User: The target is a Holliday junction resolvase from Candidatus Pacearchaeota archaeon, and the binder is a 73-residue minibinder.

Target sequence: MIIHLGHLPDRDLSPNKRLHHMKLYKAKDAAKELAIAKIREQGRPKQPLDWAHIAITWVAKDKRRRDIDNLMASMKPYLDALVAEGVIADDSADHVTYSLRYERGTQEDTIIEINEEGRG

Starting binder: NPPNALPKLEREIKIFITFVIRMMEKIAEAMEEVEKGKEGKKEGEEEIKLMIIAFFKISISYLKYLLRLLKKA

A model of the two together, with the target as the first chain:
Amino acid sequence: MIIHLGHLPDRDLSPNKRLHHMKLYKAKDAAKELAIAKIREQGRPKQPLDWAHIAITWVAKDKRRRDIDNLMASMKPYLDALVAEGVIADDSADHVTYSLRYERGTQEDTIIEINEEGRG
Amino acid sequence: NPPNALPKLEREIKIFITFVIRMMEKIAEAMEEVEKGKEGKKEGEEEIKLMIIAFFKISISYLKYLLRLLKKA
């Protein structure tokens, strides 16, 4: 299963922004709603995956400096949507592994690839 | 090549419509709660403002993505 968000995570989702609690909550909620809509339209496995490897690629157009750990922290509403919509059973350390990649390109995107086969 | 861009575009439009309907329902519901006086008026209005900001930011980003898909179709 591959999800293209078509954009980078909203900067309001970054831990660097130090937002008021309510503003952060609303930013997370809106991001989660978009992810739910994508999952429902793209489909999900018949049963939630008990284990998954999740490959995340961020593609940026601009020259802004970005730390991968802050980008990963911004992914929480999207990962929560995977659990909520039954794509994966849980996102705790016993159920998922991640690979994270940041690259520059001509079109902004966040690419989430969910694979049930472990590579090792 | 066959136009596999059209099925993807149709799917992405459905995703956006679903998201918009859901967010508009949430905002309308919050406006009704403020009207009923269930929350403090200023606090409820600030919450609605923040919901709208988050909704518009994501909507603008997704519309730019849809526009890119349209240019390829």
């Amino acid at each position: 299963m591959i999800i293209h968000l078509g954009h980078l995570p909203d900067r309001d989702l970054s831990p660097n922004k130090r937002l008021h609690h309510m503003k952060l909550y609303k930013a997370k909620d809106a991001a989660k709603e978009l992810a739910i809509a994508k999952i429902r339209e793209q489909g999900r496995p018949k049963q939630p995956l008990d284990w998954a490897h999740i490959a995340i690629t961020w593609v940026a157009k601009d020259k802004r400096r970005r730390d991968i750990d802050n980008l990963m922290a911004s992914m929480k509403p999207y990962l929560d949507a995977l659990v909520a919509e039954g794509v994966i059973a849980d996102d705790s350390a016993d159920h998922v592994t991640y690979s994270l990649r940041y690259e520059r390109g001509t079109q902004e995107d966040t690419i989430i690839e969910i694979n049930e086969e472990g590579r090792g | 090549n066959p136009p596999n861009a059209l099925p993807k575009l149709e799917r992405e439009i459905k995703i956006f419509i679903t998201f918009v309907i859901r967010m508009m329902e949430k905002i309308a519901e919050a406006m009704e709660e403020v009207e009923k006086g269930k929350e403090g008026k200023k606090e409820g209005e600030e919450e609605i403002k923040l919901m709208i900001i988050a909704f518009f930011k994501i909507s603008i980003s997704y519309l730019k993505y849809l526009l890119r898909l349209l240019k390829k179709a």

Where does the binder sit?

Expert: Its two helices cover a helical stretch of the target from M22 to E41, and helix 2 also reaches target loops around G6 and Q107. Every structure and effect on binding described here comes from computation, not experiment.

User: Take each design as made from, and compared with, the best design so far. Binder T18, in helix 1, rests against target A37. What does T18E do?

Expert: The prediction is about level, so the starting design stays. E18 lies near target E41, and their shared negative charge probably leaves little to gain.

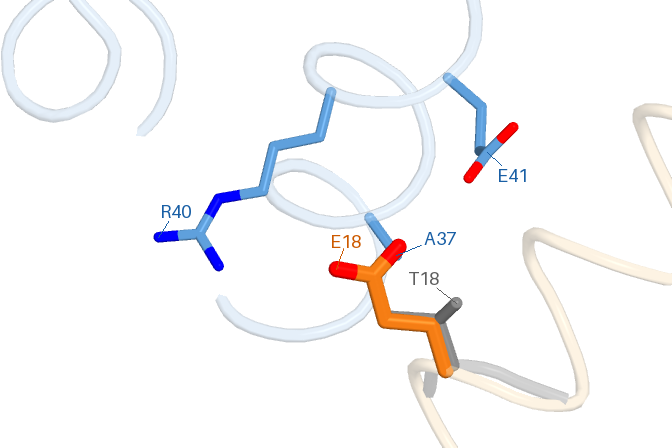
T18E beside target A37, R40 and E41, with the old side chain gray, the new one orange and target residues blue. Here and below, any dashes link polar atoms that lie close in one sampled model; only those that persist from model to model count as bonds in the text.

User: In binder helix 2, K57 forms a salt bridge with target D12. What about K57H?

Expert: It comes out far behind in the prediction. H57 finds no steady partner, and three other helix 2 residues lose interactions. Histidine is probably too short and too weakly charged to replace lysine.

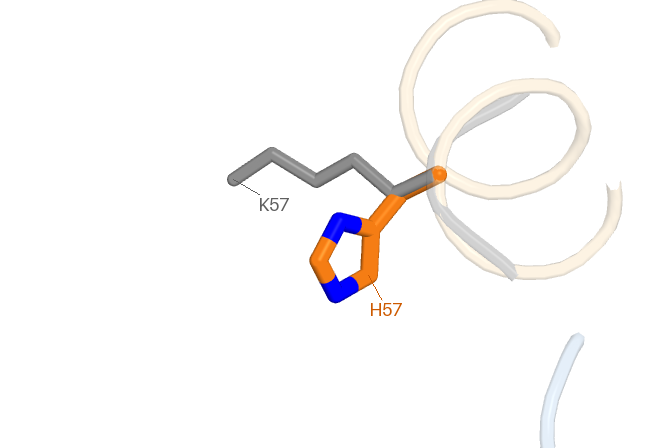
K57H, with the old binder laid onto the new pose.

User: R11L/E47D/K72Y changes R11, which touches target E41; E47, which touches target M22 and pairs with target K26; and K72, which hydrogen-bonds to target Q107. The result?

Expert: This design is far less likely to bind, by the model, and cannot be placed reliably. Disturbed polar contacts may be responsible, but no single substitution can be blamed.

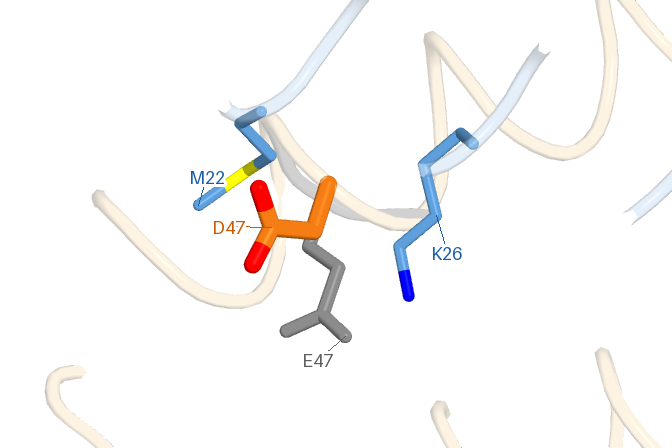
E47D near target M22 and K26, with the variant laid onto the earlier pose.

User: And M31A/Y62F/K72A? Binder M31 has no steady contact, Y62 touches target L34 and hydrogen-bonds to target K38, and K72 bonds to target Q107.

Expert: It underperforms heavily in silico, with no dependable binding position. Two hydrogen-bonding groups disappear together, which may matter, though their effects are not separated here.

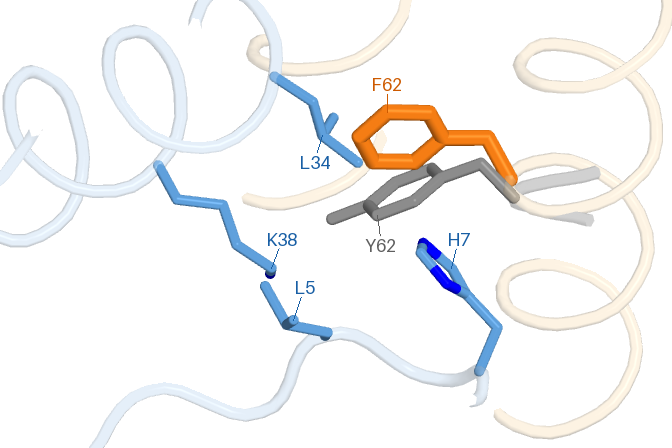
Y62F near target L5, H7, L34 and K38, with the variant laid onto the earlier pose.

User: What of I15V/L50V/A54E? Binder I15 lies against target A37, K38 and E41, and L50 against target M22, K23 and K26. A54 grazes target K26, A27 and A30.

Expert: A weaker binder is expected. V15 keeps its partners, V50 loses target M22, and E54 meets target A27 near the acidic D10 and D12. Repulsion or lost packing could each contribute.

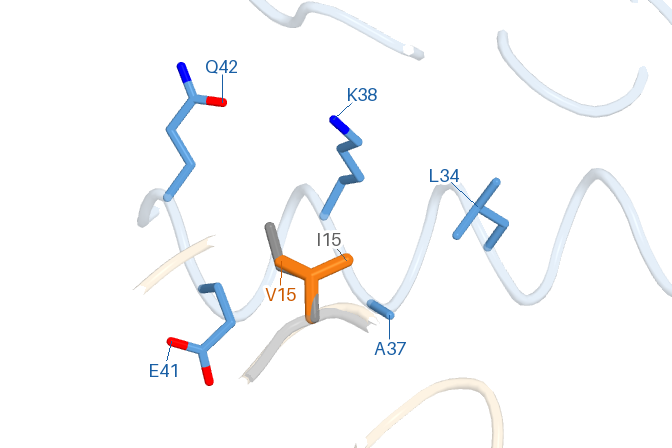
I15V among target L34, A37, K38, E41 and Q42.

User: Returning to binder T18, against target A37, how does T18Y fare?

Expert: It comes out ahead in the prediction and is carried forward. Y18 only brushes target A37 and E41, while binder Y62 loses its packing against target K38, so the contacts do not explain the gain.

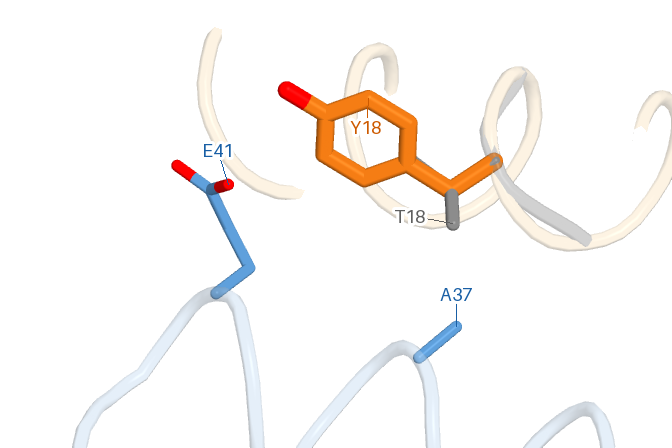
T18Y beside target A37 and E41.

User: Binder L50, in helix 2, sits against target M22, K23 and K26. What happens with L50E?

Expert: It underperforms the T18Y design in silico. E50 keeps those neighbors and adds a salt bridge to target K23. Perhaps stripping water from the carboxylate costs more than the pairing returns.

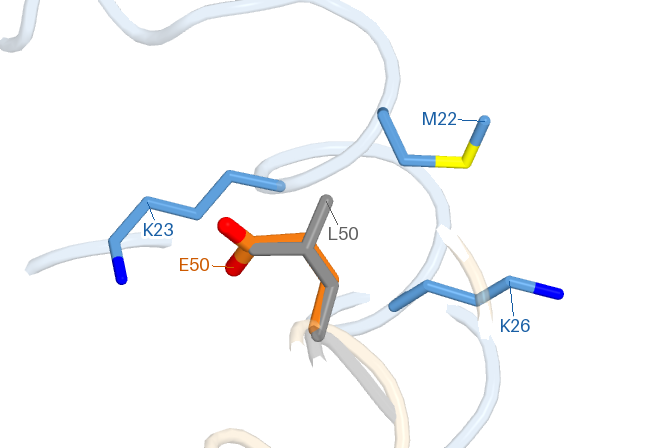
L50E beside target M22, K23 and K26.

User: E12, in binder helix 1, makes a salt bridge with target K38. And E12L?

Expert: By the model, binding becomes much less likely, and the binder's position is uncertain. Leucine cannot pair with lysine, which suggests that this bridge helps anchor the helix.

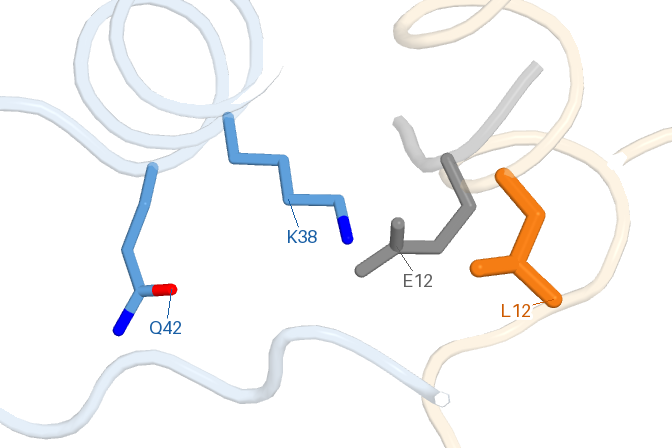
E12L near target K38 and Q42.

User: What does Y62F do alone? Here Y62, in binder helix 2, touches target L34 and hydrogen-bonds to target K38.

Expert: It falls far behind in the prediction, without a trustworthy placement. Only the hydroxyl is removed, so hydrogen bonding at this position appears important.

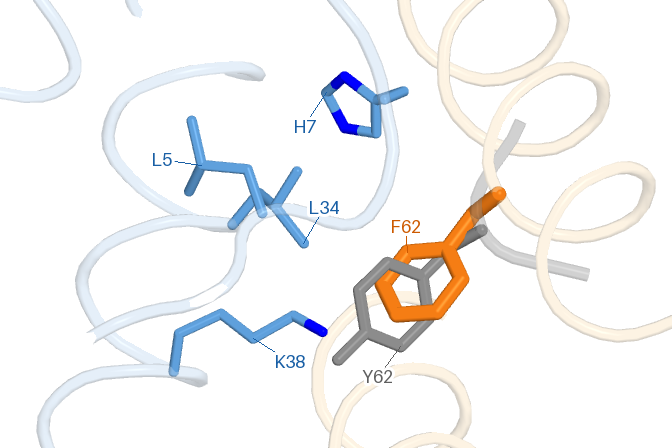
Y62F among target L5, H7, L34 and K38.

User: Binder F19, in helix 1, leans on target E33 and L34. How about F19G?

Expert: It is expected to be a far weaker binder, and no clear arrangement emerges. Glycine removes the side chain and tends to loosen helices, and either effect could hurt.

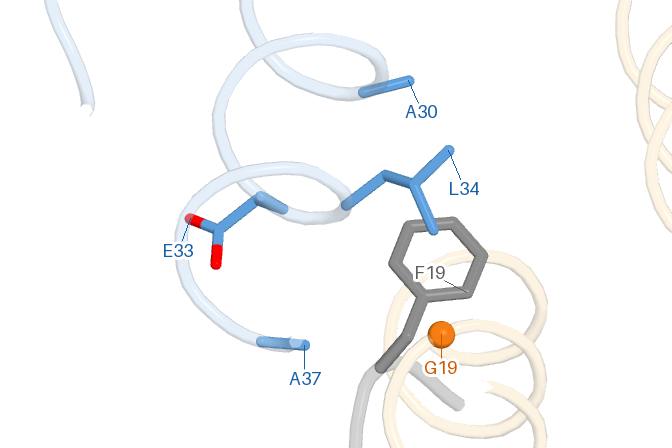
F19G near target A30, E33, L34 and A37.

User: Consider R22K/M23F/A54W. Binder R22 pairs with target E33, M23 touches target A30 and E33, and A54 skims target K26, A27 and A30.

Expert: The design underperforms by a wide margin in silico, and its contacts cannot be read with confidence. The larger rings may crowd the target helix, but the substitutions cannot be judged separately.

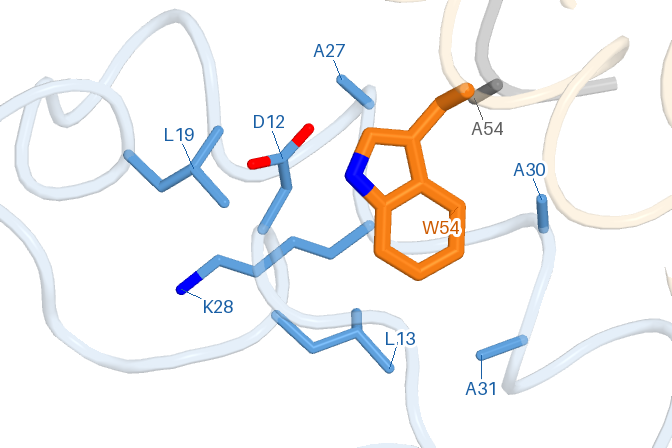
A54W with nearby target residues, including A27, K28, A30 and A31.

User: What if only A54 changes, as A54L, at that light contact with target K26, A27 and A30?

Expert: The model makes it much less likely to bind and finds no convincing fit. Alanine's light touch may reflect a narrow gap between helices, with no room for leucine.

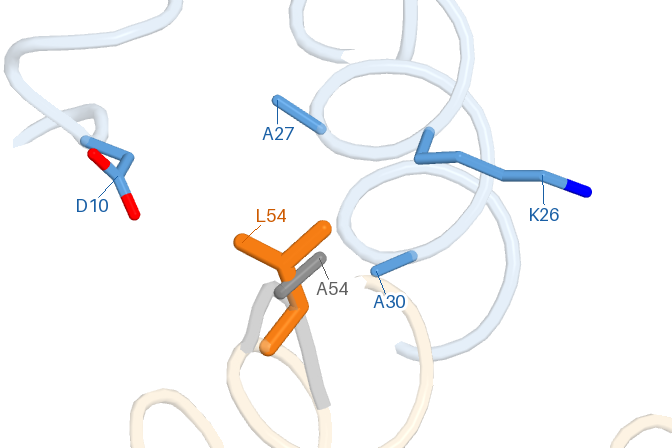
A54L near target D10, K26, A27 and A30.

User: Binder M51, in helix 2, rests on target K26. What does M51Q give?

Expert: It comes out behind in the prediction. Q51 still touches that lysine, but salt bridges from binder E47 to target K26 and binder K57 to target D10 are lost. Methionine's nonpolar chain may help hold this region in place.

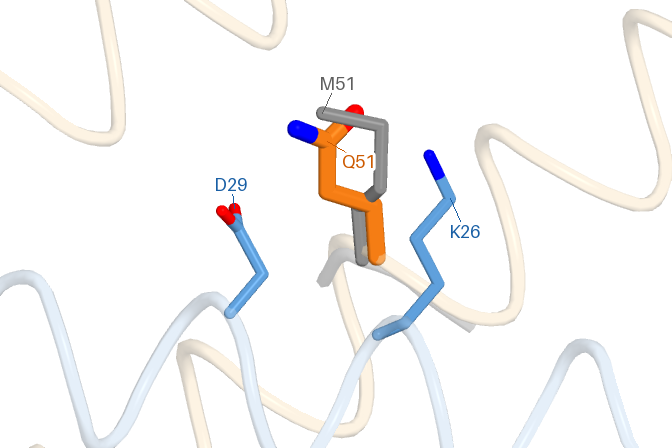
M51Q beside target K26 and D29.

User: And E47R/A54P/R68L? Binder E47 pairs with target K26, A54 grazes the target helix, and R68 touches target Q107 and hydrogen-bonds to the backbone of target G6 and E108.

Expert: A much weaker binder is expected. R47 brings positive charge near target K26, P54 contacts target A27 and A30, and L68 keeps only target Q107. Repulsion, a proline-distorted helix and lost hydrogen bonds are all plausible causes.

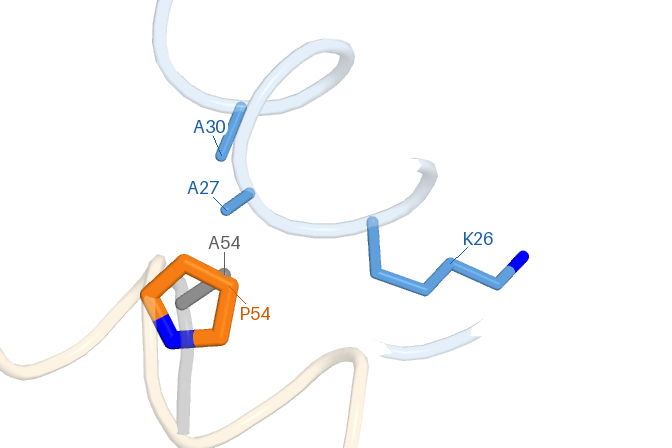
A54P beside target K26, A27 and A30.

User: At binder F19, against target E33 and L34, what does F19Y do?

Expert: In silico, it underperforms the best design so far. Y19 keeps both partners, though binder K26 stops packing against target E33. The added hydroxyl may be poorly accommodated in a partly buried spot.

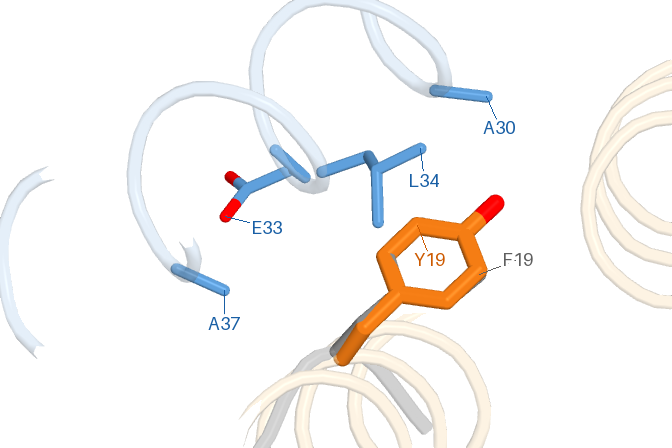
F19Y near target A30, E33, L34 and A37.

User: And F19I, replacing the same ring against target E33 and L34?

Expert: That lands far behind in the prediction, with no reliable position on the target. Together with glycine and tyrosine, it suggests that this patch prefers a flat, nonpolar ring.

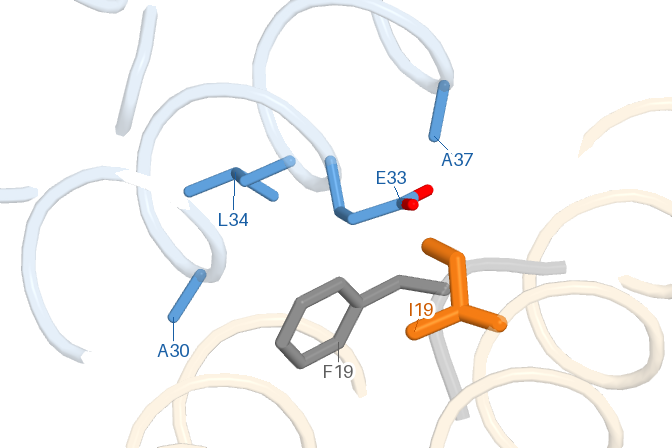
F19I near target A30, E33, L34 and A37.

User: Binder I15, in helix 1, contacts target A37, K38 and E41. How does I15V do alone?

Expert: It outperforms in silico, making I15V/T18Y the best design so far. V15 keeps the same partners, and binder Y62 regains its packing against target K38, although contacts with target M22 and Q107 drop out at binder E47 and K72. The smaller side chain may let the helix settle better. The setback with I15V/L50V/A54E therefore probably involves its other substitutions.

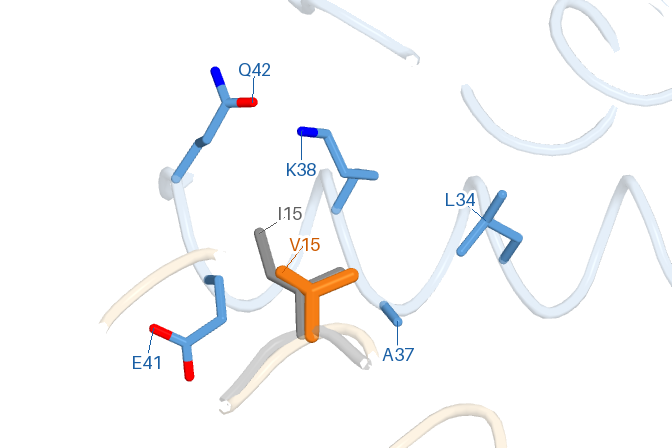
I15V among target L34, A37, K38, E41 and Q42.

User: Y65, in binder helix 2, lies over target G6. What about Y65H?

Expert: It is far less likely to bind, by the model. H65 hardly reaches that glycine, binder S61 loses target H7, and binder R68 loses its bond to target E108. Tyrosine's broader ring may be needed to cover the loop backbone.

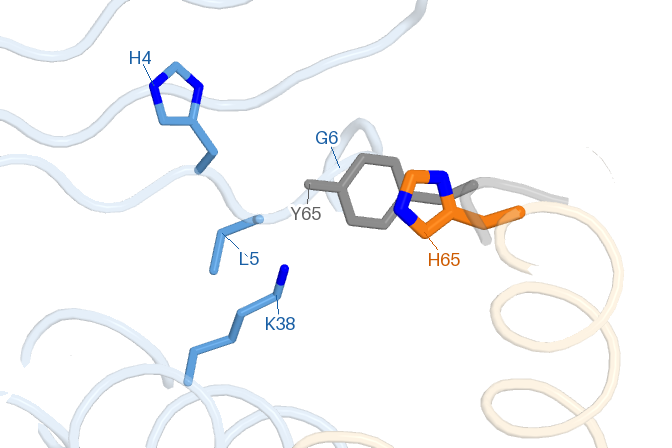
Y65H near target H4, L5, G6 and K38.

User: What does K14R/S61K/Y62Q do? Binder K14 touches target E41, S61 touches target H7, and Y62 lies against target L34 and K38, hydrogen-bonding to the latter.

Expert: It is expected to be a stronger binder, and all three substitutions are kept. R14 adds a salt bridge to target E41, and K61 still touches target H7. Q62 retains the target L34 contact and K38 bond while adding hydrogen bonds to target H7 and the L5 backbone. Binder K72 regains target Q107. The richer polar network probably helps, though no one substitution can take the credit.

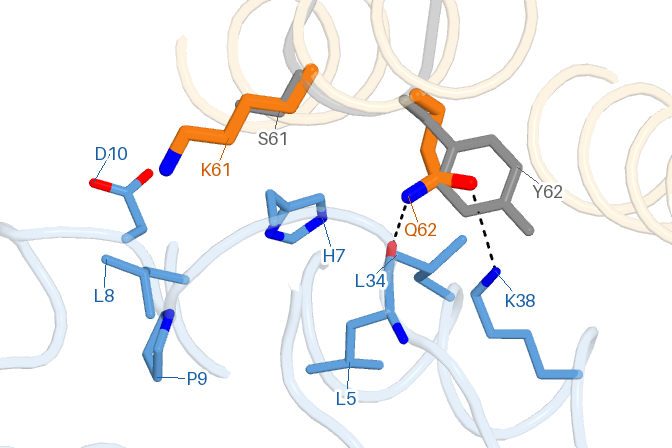
Y62Q and S61K with target residues including L5, H7, L34 and K38.

User: Which design is best overall?

Expert: K14R/I15V/T18Y/S61K/Y62Q, which comes out far ahead of the start in the prediction. In its confidently modelled interface, binder Y18 rests on target A37 and hydrogen-bonds to target R40.

Final binder: NPPNALPKLEREIRVFIYFVIRMMEKIAEAMEEVEKGKEGKKEGEEEIKLMIIAFFKISIKQLKYLLRLLKKA

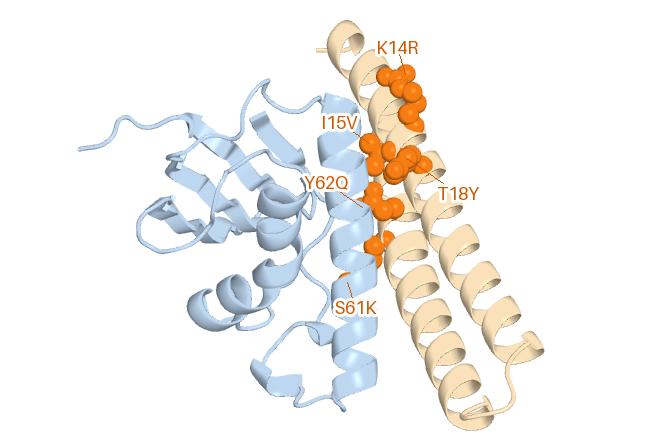
The final complex, with the target pale blue, the binder pale orange and side chains that differ from the start as orange spheres.

User: What does this target want from a binder?

Expert: The predictions favor a close nonpolar fit along target A30, L34 and A37, bordered by complementary charges. On the binder, that means valine at 15, tyrosine at 18, phenylalanine at 19 and a small alanine at 54. Nonpolar L50 and M51 suit the area around target K26, and the broad ring of Y65 suits target G6.

They also favor an acid at binder position 12 for target K38, lysine at 57 for target D10 and D12, and a hydrogen-bonding side chain at 62. Binder R14, E47 and R68 supply further polar contacts, though the evidence for them comes only from combined substitutions.

The predictions argue against bulk at 54, losing the ring at 19, polar replacements at 50 or 51, and a purely nonpolar residue at 12 or 62. As L50E shows, an added salt bridge need not improve predicted binding.